Nanobody mutants against an E. coli DUF2513 domain-containing protein

A tryptophan on a helix near the C-terminus is the most distinctive residue of this site on the DUF2513 domain-containing protein from Escherichia coli. Around it lie hydrophobic and polar side chains, mostly on helices, and a loop bearing a proline. The binder is a nanobody (VHH). Every structure and every effect on binding described here is inferred by computation, and none comes from an experiment.

Target sequence: MKIDLEIMKTIFNVLIDSPDVFIKNTELSDAVPDENALYFHFLLMLDNGFITGTDLLSTPESTGVHSGRDKVSFRCRYIRLSQRGLDFANALNQPKIMTRLKKICMDASMDILVSTGKSLMSNWIQEQLHL

Starting nanobody: EVQLVESGGGLVQAGGFLRLSCELRGSISSLYNMAWFRQAPGKEREFVAGMRSSTSYAEFVKGRFTISRDNAKSTVYLQMSSLKPEDTAIYFCARRVIYLPGYHAPFFGYWGRGTQVTVSS

Here is the predicted structure of the unmutated complex.
């Protein structure tokens, strides 16, 4: 399965739009009904430290991801965005940056996508604020 | 899909009152990251009032304008009092999508079409 930045952005925005510090991980299922796409991107987001549980750890146990014999599923746990997750979400929410990240997404690792997003976001902020 | 629909603008005498409304329509969203901006003719769009964990106001409107919300109606309000001719502008409702410090227009990804407020002497 390939990285889809639109799915990742959708997951980020469920967390961002909540007025609460934590949300139930099952709320993501309503936003991303394709379970395989949801779990692929969620696990990738855990690997990158974007989402944590209430213990501030980015692990399957902390965030309620369970891998059985045949399928990944959610057990009810409360989750939040980490600072690293929020920073990348901001980059994906800027349309020009998102367009550029999509162009390299097929050939880039998550580390490259994150570092590129950070650099582009820094430049974009400087342009908007005349720094 | 998110839509922001402003209403309540119009012509009012100086010293008067208006209440602007912004209805949030579409997919599930909180009223947590909403703001009002305005743009007078020949000027750049400027921040008026915002609502996150707390309310924030531009210095030029402190004490005269109040931002509030009604979650049951999915609506954000701007209560304007002691209106001055300098308050004449198109008023826009907006929703934040970029969570950096400040109330800069590029940080807001959803915008209403605006509602005209005209304050006569």
């Amino acid at each position: 399965m390939k990285i889809d930045l639109e799915i990742m952005k959708t997951i980020f925005n469920v967390l961002i739009d909540s007025p609460d510090v934590f949300i139930k991980n099952t709320e993501l299922s309503d936003a991303v009904p394709d379970e395989n796409a949801l779990y692929f991107h969620f696990l990738l987001m855990l690997d990158n430290g974007f989402i944590t549980g209430t213990d501030l750890l980015s692990t399957p146990e902390s965030t309620g991801v369970h891998s059985g014999r045949d399928k990944v599923s959610f057990r009810c746990r409360y989750i939040r965005l980490s600072q690293r997750g929020l920073d990348f979400a901001n980059a994906l929410n800027q349309p020009k940056i998102m367009t550029r990240l999509k162009k390299i997404c097929m050939d880039a690792s998550m580390d490259i996508l994150v570092s590129t997003g950070k650099s582009l976001m820094s430049n974009w902020i400087q342009e908007q604020l005349h720094l | 899909e998110v839509q922001l629909v402003e209403s309540g603008g119009g012509l009012v005498q100086a010293g008067g009152f208006l209440r602007l409304s912004c209805e949030l329509r579409g997919s599930i969203s909180s009223l947590y990251n909403m703001a009002w901006f305005r743009q007078a003719p020949g000027k750049e769009r400027e921040f008026v009032a915002g609502m996150r964990s707390s309310t924030s106001y531009a210095e030029f409107v402190k004490g005269r304008f109040t931002i509030s919300r009604d979650n049951a109606k999915s609506t954000v309000y701007l209560q304007m009092s002691s209106l001055k001719p300098e308050d004449t502008a198109i008023y826009f409702c907006a929703r934040r999508v970029i969570y950096l410090p400040g109330y800069h227009a590029p940080f807001f990804g959803y915008w209403g079409r605006g509602t005209q407020v005209t304050v006569s002497s």

Residues are numbered sequentially along each chain, with no antibody numbering scheme. In the starting design, the nanobody's CDR3 supplies most of the interface, running from the target's Ile16 and Asp17 past Asn90 and Asn93 to the helix that carries Trp124. Its Arg95 forms a salt bridge with the target's Asp17, while CDR1 meets Asp17 and Pro19. Each mutant is made from the running best and compared with it, beginning with the starting design.

Y32F removes the hydroxyl from the nanobody's Tyr32, a CDR1 residue that rests against the target's Pro19. Computed binding goes down sharply, and the mutant has no reliable placement on the target. Phenylalanine keeps the ring that could lie against proline, so the known contact does not explain the loss. The polar tip may matter to the loop's shape or its exposure to water.

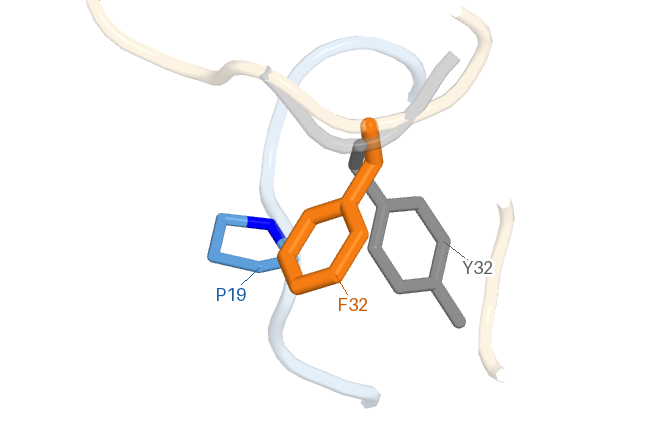
Y32F, laid onto the earlier design's pose, is shown beside the target's Pro19, with the old side chain gray, the new one orange and target residues blue. Only one of the repeated predictions is pictured each time, with dashes for its possible hydrogen bonds; only those that persist from model to model count as bonds in the text.

Y32I replaces the same tyrosine, the partner of the target's Pro19, with a branched aliphatic side chain. The mutation is predicted to be strongly deleterious, and the complex again cannot be modelled with confidence. Isoleucine has neither ring nor hydroxyl, and hydrophobic character alone seems insufficient here.

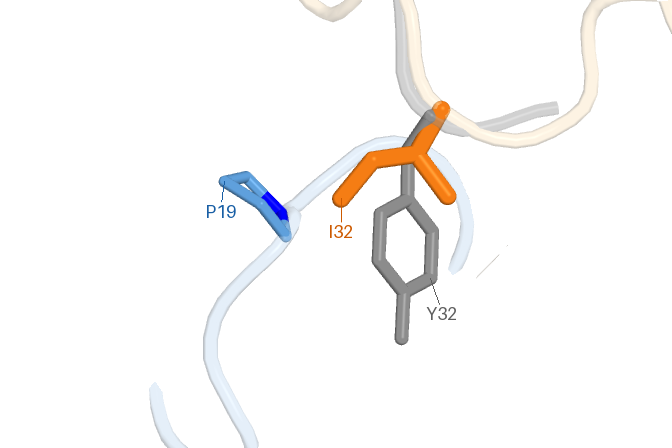
Y32I is superimposed on the earlier design's pose near the target's Pro19.

Y99W enlarges the ring of Tyr99 in CDR3, which touches the target's Ile16 and Leu86 and hydrogen-bonds through its backbone to Asn90. The predicted effect is neutral, so tyrosine stays. Tryptophan makes the same contacts. This surface apparently accepts either aromatic ring, with nothing gained from the extra bulk.

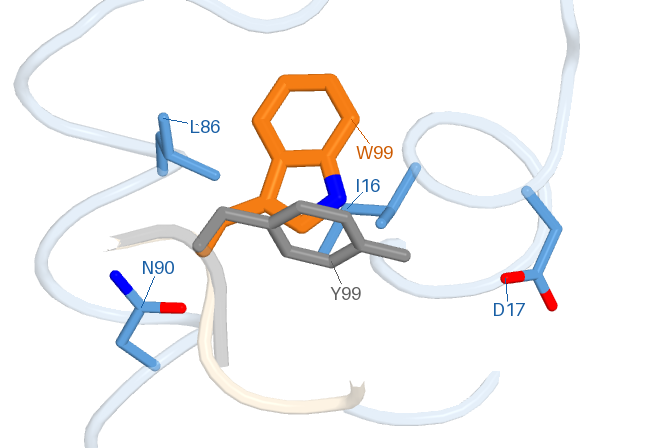
Y99W is shown with the target's Ile16, Asp17, Leu86 and Asn90.

V97Q puts a longer, polar side chain in place of CDR3's Val97, which lies against the target's Asn93 and makes a backbone hydrogen bond to it. Computed binding goes up, and this mutant becomes the running best. Gln97 hydrogen-bonds to the backbone of Asn93, stays against that residue and extends to Pro95. Elsewhere, the nanobody's Asn33 gains a hydrogen bond to the backbone of the target's Asp17, and its Arg52 bonds to the backbones of Ile16 and Ser18, while Ser30 gives up its bond to Asp17. The gain probably reflects both glutamine's reach and a small reseating of the nanobody.

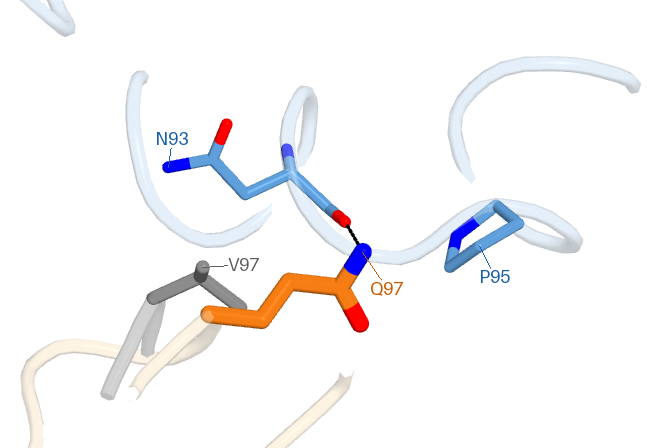
V97Q is shown next to the target's Asn93 and Pro95.

F107R swaps CDR3's Phe107, which sits against the target's Trp124, for arginine. Computed binding goes down steeply, leaving no trustworthy model of the complex. Arginine can stack on tryptophan in some settings, but this spot seems to need an uncharged, hydrophobic partner. The phenyl ring may also help hold CDR3 in shape.

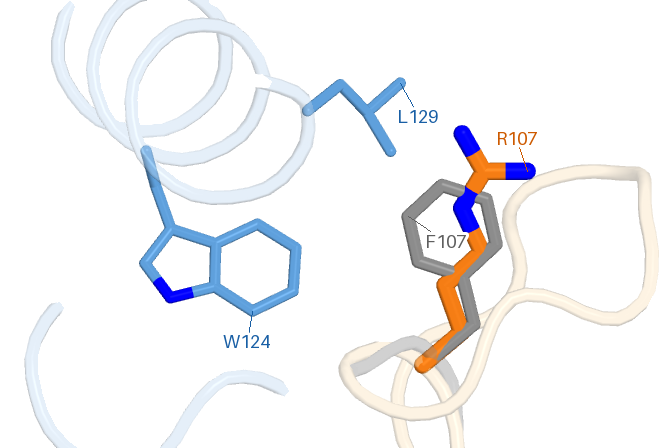
F107R is overlaid on the earlier design's pose, with the target's Trp124 and Leu129.

S30N changes Ser30 in CDR1, which now only grazes the target's Asp17. This is predicted to be neutral and is not kept. Asparagine has equally little contact with Asp17, as might be expected at the rim of an interface.

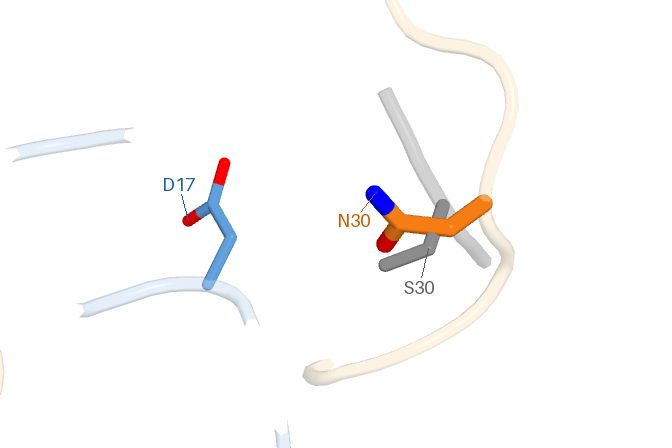
S30N is shown near the target's Asp17.

Y32K places lysine where the nanobody's Tyr32 meets the target's Pro19. Computed binding goes down, and the tyrosine is retained. Lys32 still touches Pro19 and adds a hydrogen bond to the backbone of Ser18, but the nanobody's Asn33 and Arg52 lose their bonds to the target's backbone from Ile16 to Ser18. The new bond seems a poor exchange for those. Lysine's milder penalty than phenylalanine or isoleucine fits a preference for a polar tip, although those mutants lack Gln97 and the comparison is indirect.

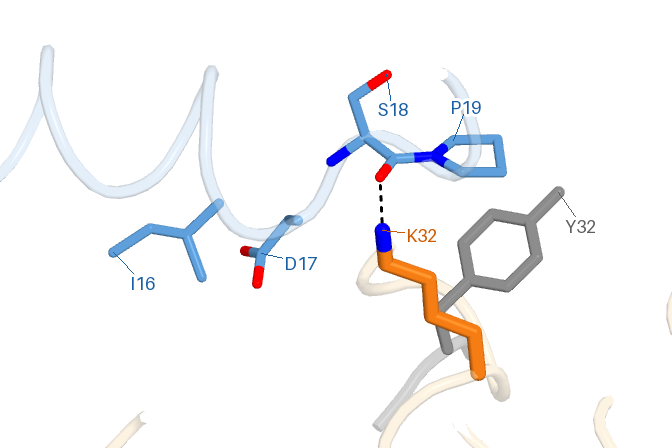
Y32K is shown with the target's Ile16, Asp17, Ser18 and Pro19.

L100I moves the branch point of Leu100, the CDR3 residue in contact with the target's Ile125. Predicted to be strongly deleterious, the mutation is dropped. Ile100 still touches Ile125, but the backbone-directed bonds of the nanobody's Asn33 and Arg52 disappear, and Ser30 regains its bond to the backbone of the target's Asp17. Branching next to the main chain may strain CDR3 and shift the whole nanobody, so even an isomer can be a substantial change.

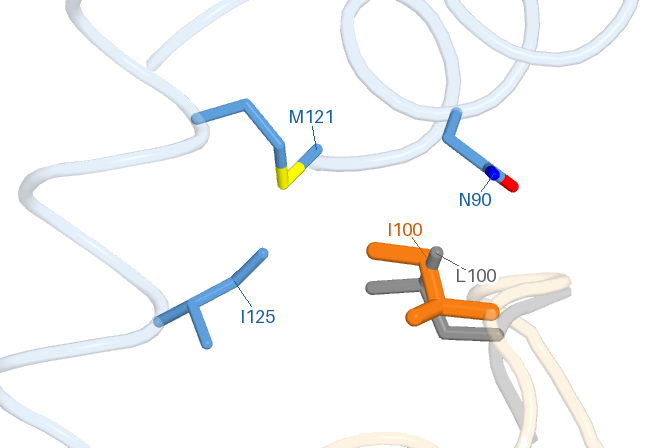
L100I is shown among the target's Asn90, Met121 and Ile125.

Y99R substitutes arginine for the nanobody's Tyr99, which in the running best touches the target's Ile16, hydrogen-bonds to Asp17 and keeps its backbone bond to Asn90. There is a large fall in computed binding, and the mutant's position on the target is uncertain. A positive charge near Asp17 might look attractive, but that aspartate already pairs with the nanobody's Arg95. Since tryptophan is tolerated here, a broad aromatic face against Ile16 is probably what counts.

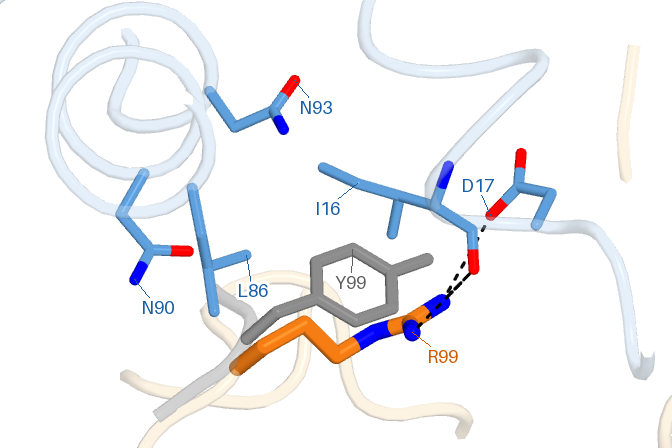
Y99R is shown with the target's Ile16, Asp17, Leu86, Asn90 and Asn93.

Q97K exchanges the amide of the nanobody's Gln97, which bonds to the backbone of the target's Asn93 and touches Pro95, for a charged amine. Computed binding goes down by a wide margin. Lys97 makes a backbone hydrogen bond to Asn93 but loses the close fit against Asn93 and Pro95, and it brings its charge near the target's Lys9. The nanobody's Asn33 and Arg52 also lose their bonds, while Ser30 returns to the backbone of Asp17. Repulsion between the lysines is a likely cause.

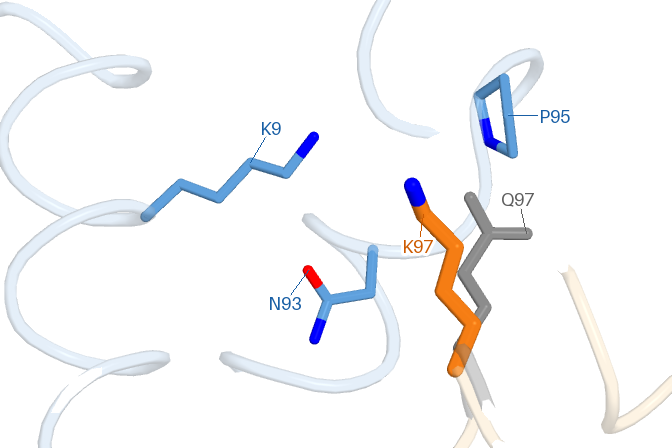
Q97K is shown with the target's Lys9, Asn93 and Pro95.

L100N turns the nanobody's Leu100, still against the target's Ile125, into a polar residue of similar shape. The prediction is deleterious, though less so than for isoleucine, and leucine stays. Asn100 remains next to Ile125 and adds a hydrogen bond to the target's Asn90. That bond presumably fails to repay the cost of setting a short polar side chain against a hydrophobic one.

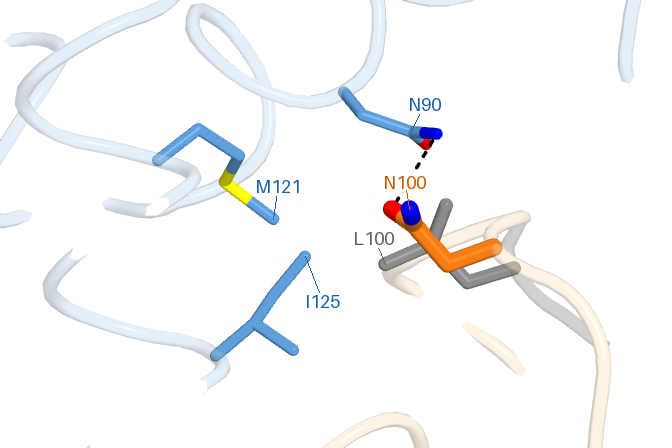
L100N is shown beside the target's Asn90, Met121 and Ile125.

S30K gives a long, positive side chain to the nanobody's position 30, where serine just brushes the target's Asp17. Computed binding stays about level, and the running best is unchanged. Lys30 finds no lasting partner, although the nanobody's Tyr32 adds contacts with the target's Asp17 and Ser18. The lysine probably points into solvent, so a nearby acid does not guarantee a salt bridge.

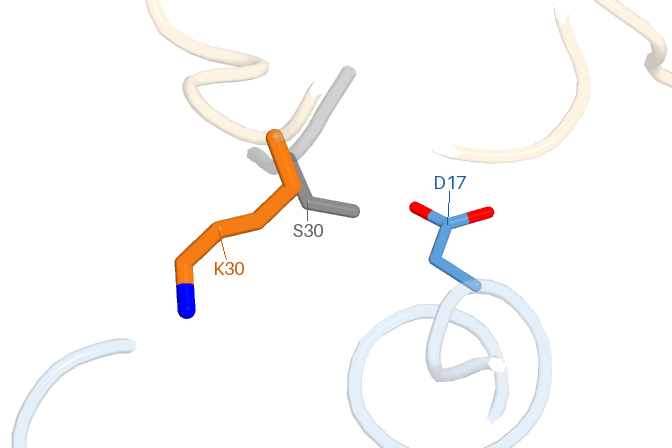
S30K is shown in the vicinity of the target's Asp17.

Q97P introduces proline into CDR3 at Gln97, the partner of the target's Asn93 and Pro95. The mutation is predicted to be highly deleterious, and no dependable binding arrangement emerges. Proline cannot reproduce glutamine's reach, has no backbone NH and restricts the loop's geometry. Any of these could disrupt the hydrogen bonding to Asn93 seen with valine, glutamine and lysine.

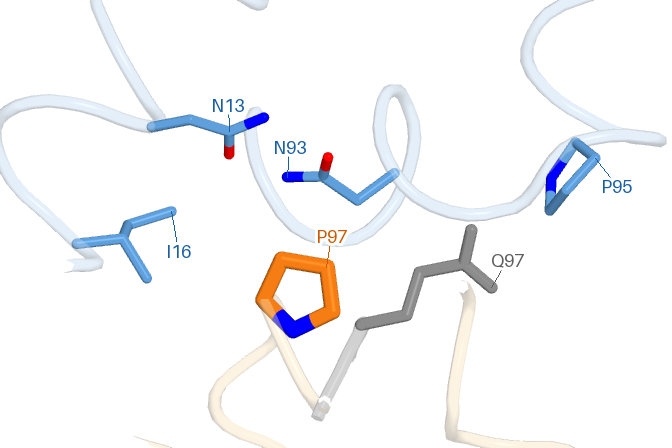
Q97P is shown with the target's Asn13, Ile16, Asn93 and Pro95.

S30T adds a methyl group to the nanobody's Ser30, at the fringe of the target's Asp17. The change is neutral in the prediction, and serine remains. Threonine also makes only glancing contact, which suggests that little rests on this side chain.

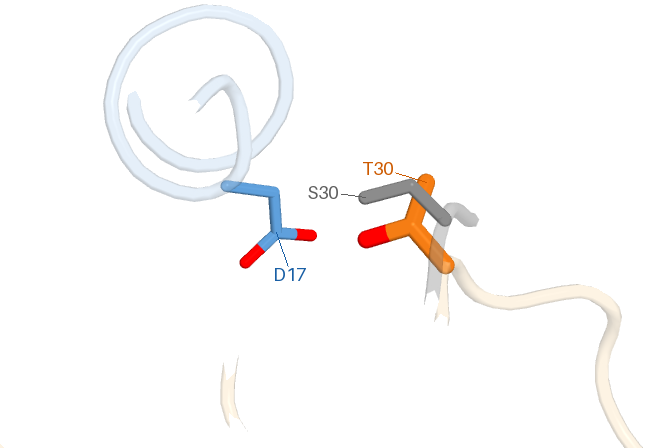
S30T is shown alongside the target's Asp17.

I98E puts an acid in place of CDR3's Ile98, which nestles among the target's Asn90, Asn93, Gln94, Met121 and Trp124. Computed binding goes down heavily, and the nanobody can no longer be placed with any assurance. Glutamate would have to shed water to enter this recess, and none of those neighbours offers a countercharge. Losing the hydrophobic fit against Met121 and Trp124 probably adds to the cost.

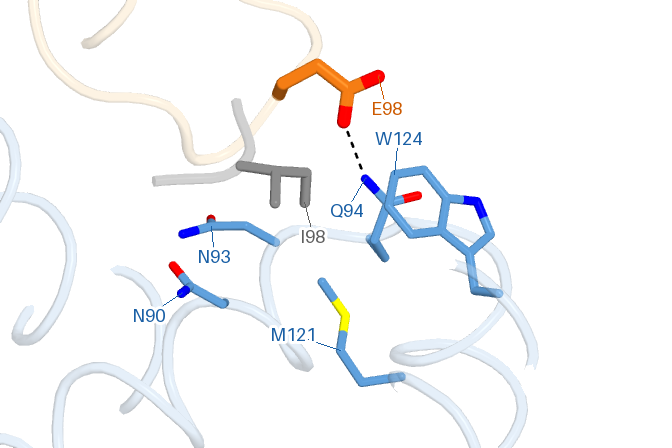
I98E is shown amid the target's Asn90, Asn93, Gln94, Met121 and Trp124.

L100Y installs an aromatic ring with a hydroxyl at the nanobody's Leu100, whose contact is the target's Ile125. It is predicted to be beneficial and joins V97Q in the running best. Tyr100 lies against Asn90, Met121 and Ile125 and hydrogen-bonds to the target's Asp87. The nanobody's Asn33 gains a further bond to Asp17, while Ile98 loses contact with Met121. Tyrosine seems to suit this mixed surface because its ring covers the hydrophobic part and its tip reaches the acid. Neither isoleucine nor asparagine can do both.

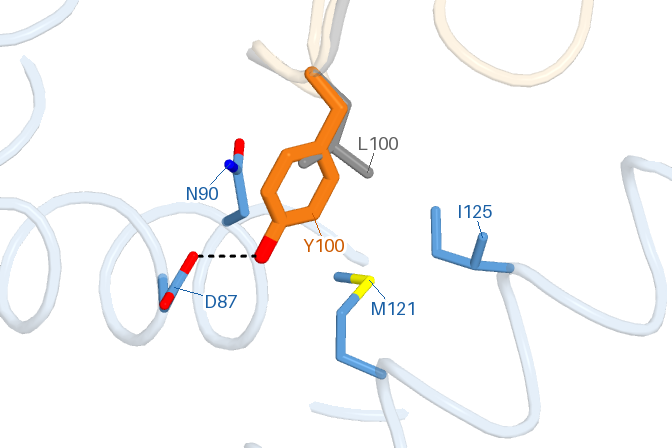
L100Y is shown with the target's Asp87, Asn90, Met121 and Ile125.

P106G strips the ring from CDR3's Pro106, which in the running best leans on the target's Gln128. Computed binding goes down, so proline is kept. Gly106 only skims Trp124 and Gln128. Farther away, the nanobody's Asn33 loses its newly gained bond to Asp17, and Gln97 loses contact with the target's Pro95. These distant effects suggest that proline stiffens CDR3 as well as providing contact surface.

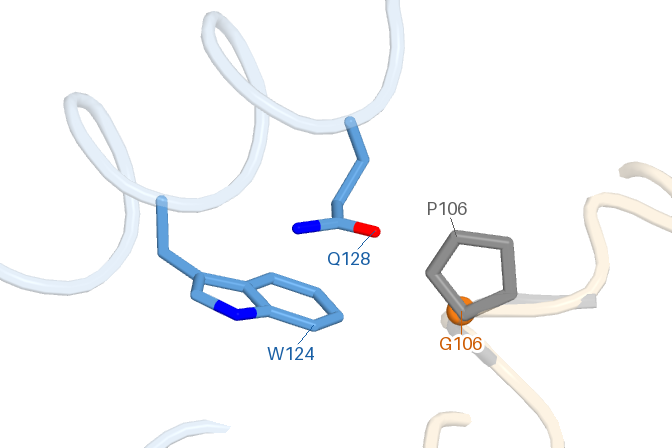
P106G is shown near the target's Trp124 and Gln128.

S30N is now made in the design carrying Gln97 and Tyr100, where Ser30 still has only marginal contact with the target's Asp17. Computed binding is essentially unchanged, and the mutation is not adopted. This time Asn30 does hydrogen-bond to Asp17. An exposed bond of this kind may be worth little more than the bonds to water it replaces.

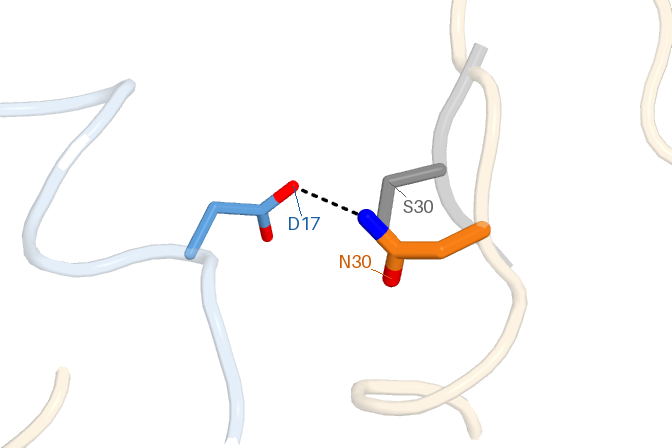
S30N in the Tyr100 background is shown with the target's Asp17.

The best design overall carries V97Q and L100Y. Its computed binding is far above that of the starting design, although its predicted interface is only moderately confident.

Final nanobody: EVQLVESGGGLVQAGGFLRLSCELRGSISSLYNMAWFRQAPGKEREFVAGMRSSTSYAEFVKGRFTISRDNAKSTVYLQMSSLKPEDTAIYFCARRQIYYPGYHAPFFGYWGRGTQVTVSS

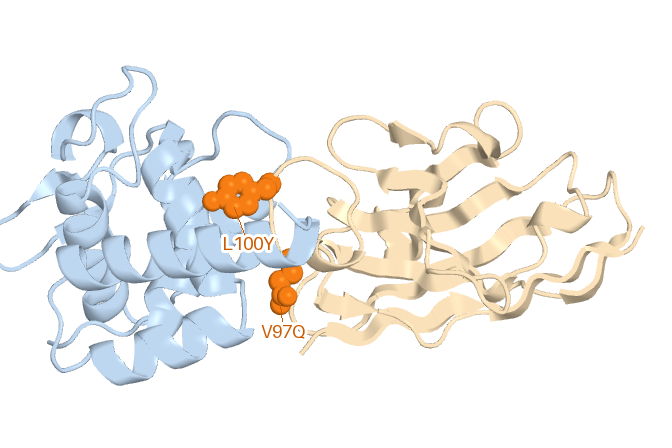
The final complex is shown with the target in pale blue, the nanobody in pale orange and the side chains that differ from the start as orange spheres.

Against this target, the predictions favor an interface carried by CDR3. Position 97 does best with an uncharged glutamine that reaches the target's Asn93 and Pro95, and position 100 with a tyrosine that spans Met121 and Ile125 and bonds to Asp87. Hydrophobic Ile98 and Phe107 suit the target's Trp124, position 99 takes tyrosine or tryptophan against Ile16, and Pro106 is preferred to glycine beside Gln128. In CDR1, the predictions favor keeping Tyr32 against the target's Pro19, while position 30 accepts serine, asparagine, threonine or lysine without gain. The nanobody's Asn33 and Arg95 engage Asp17 and its His104 touches Leu129, but no mutant tests them.

The predictions disfavor the charged replacements tried from 97 to 99 and at 107, including lysine near the target's Lys9, as well as proline at 97, isoleucine or asparagine at 100, and every tested replacement of Tyr32. An added hydrogen bond appears to help most when the side chain that makes it also fits the surrounding surface.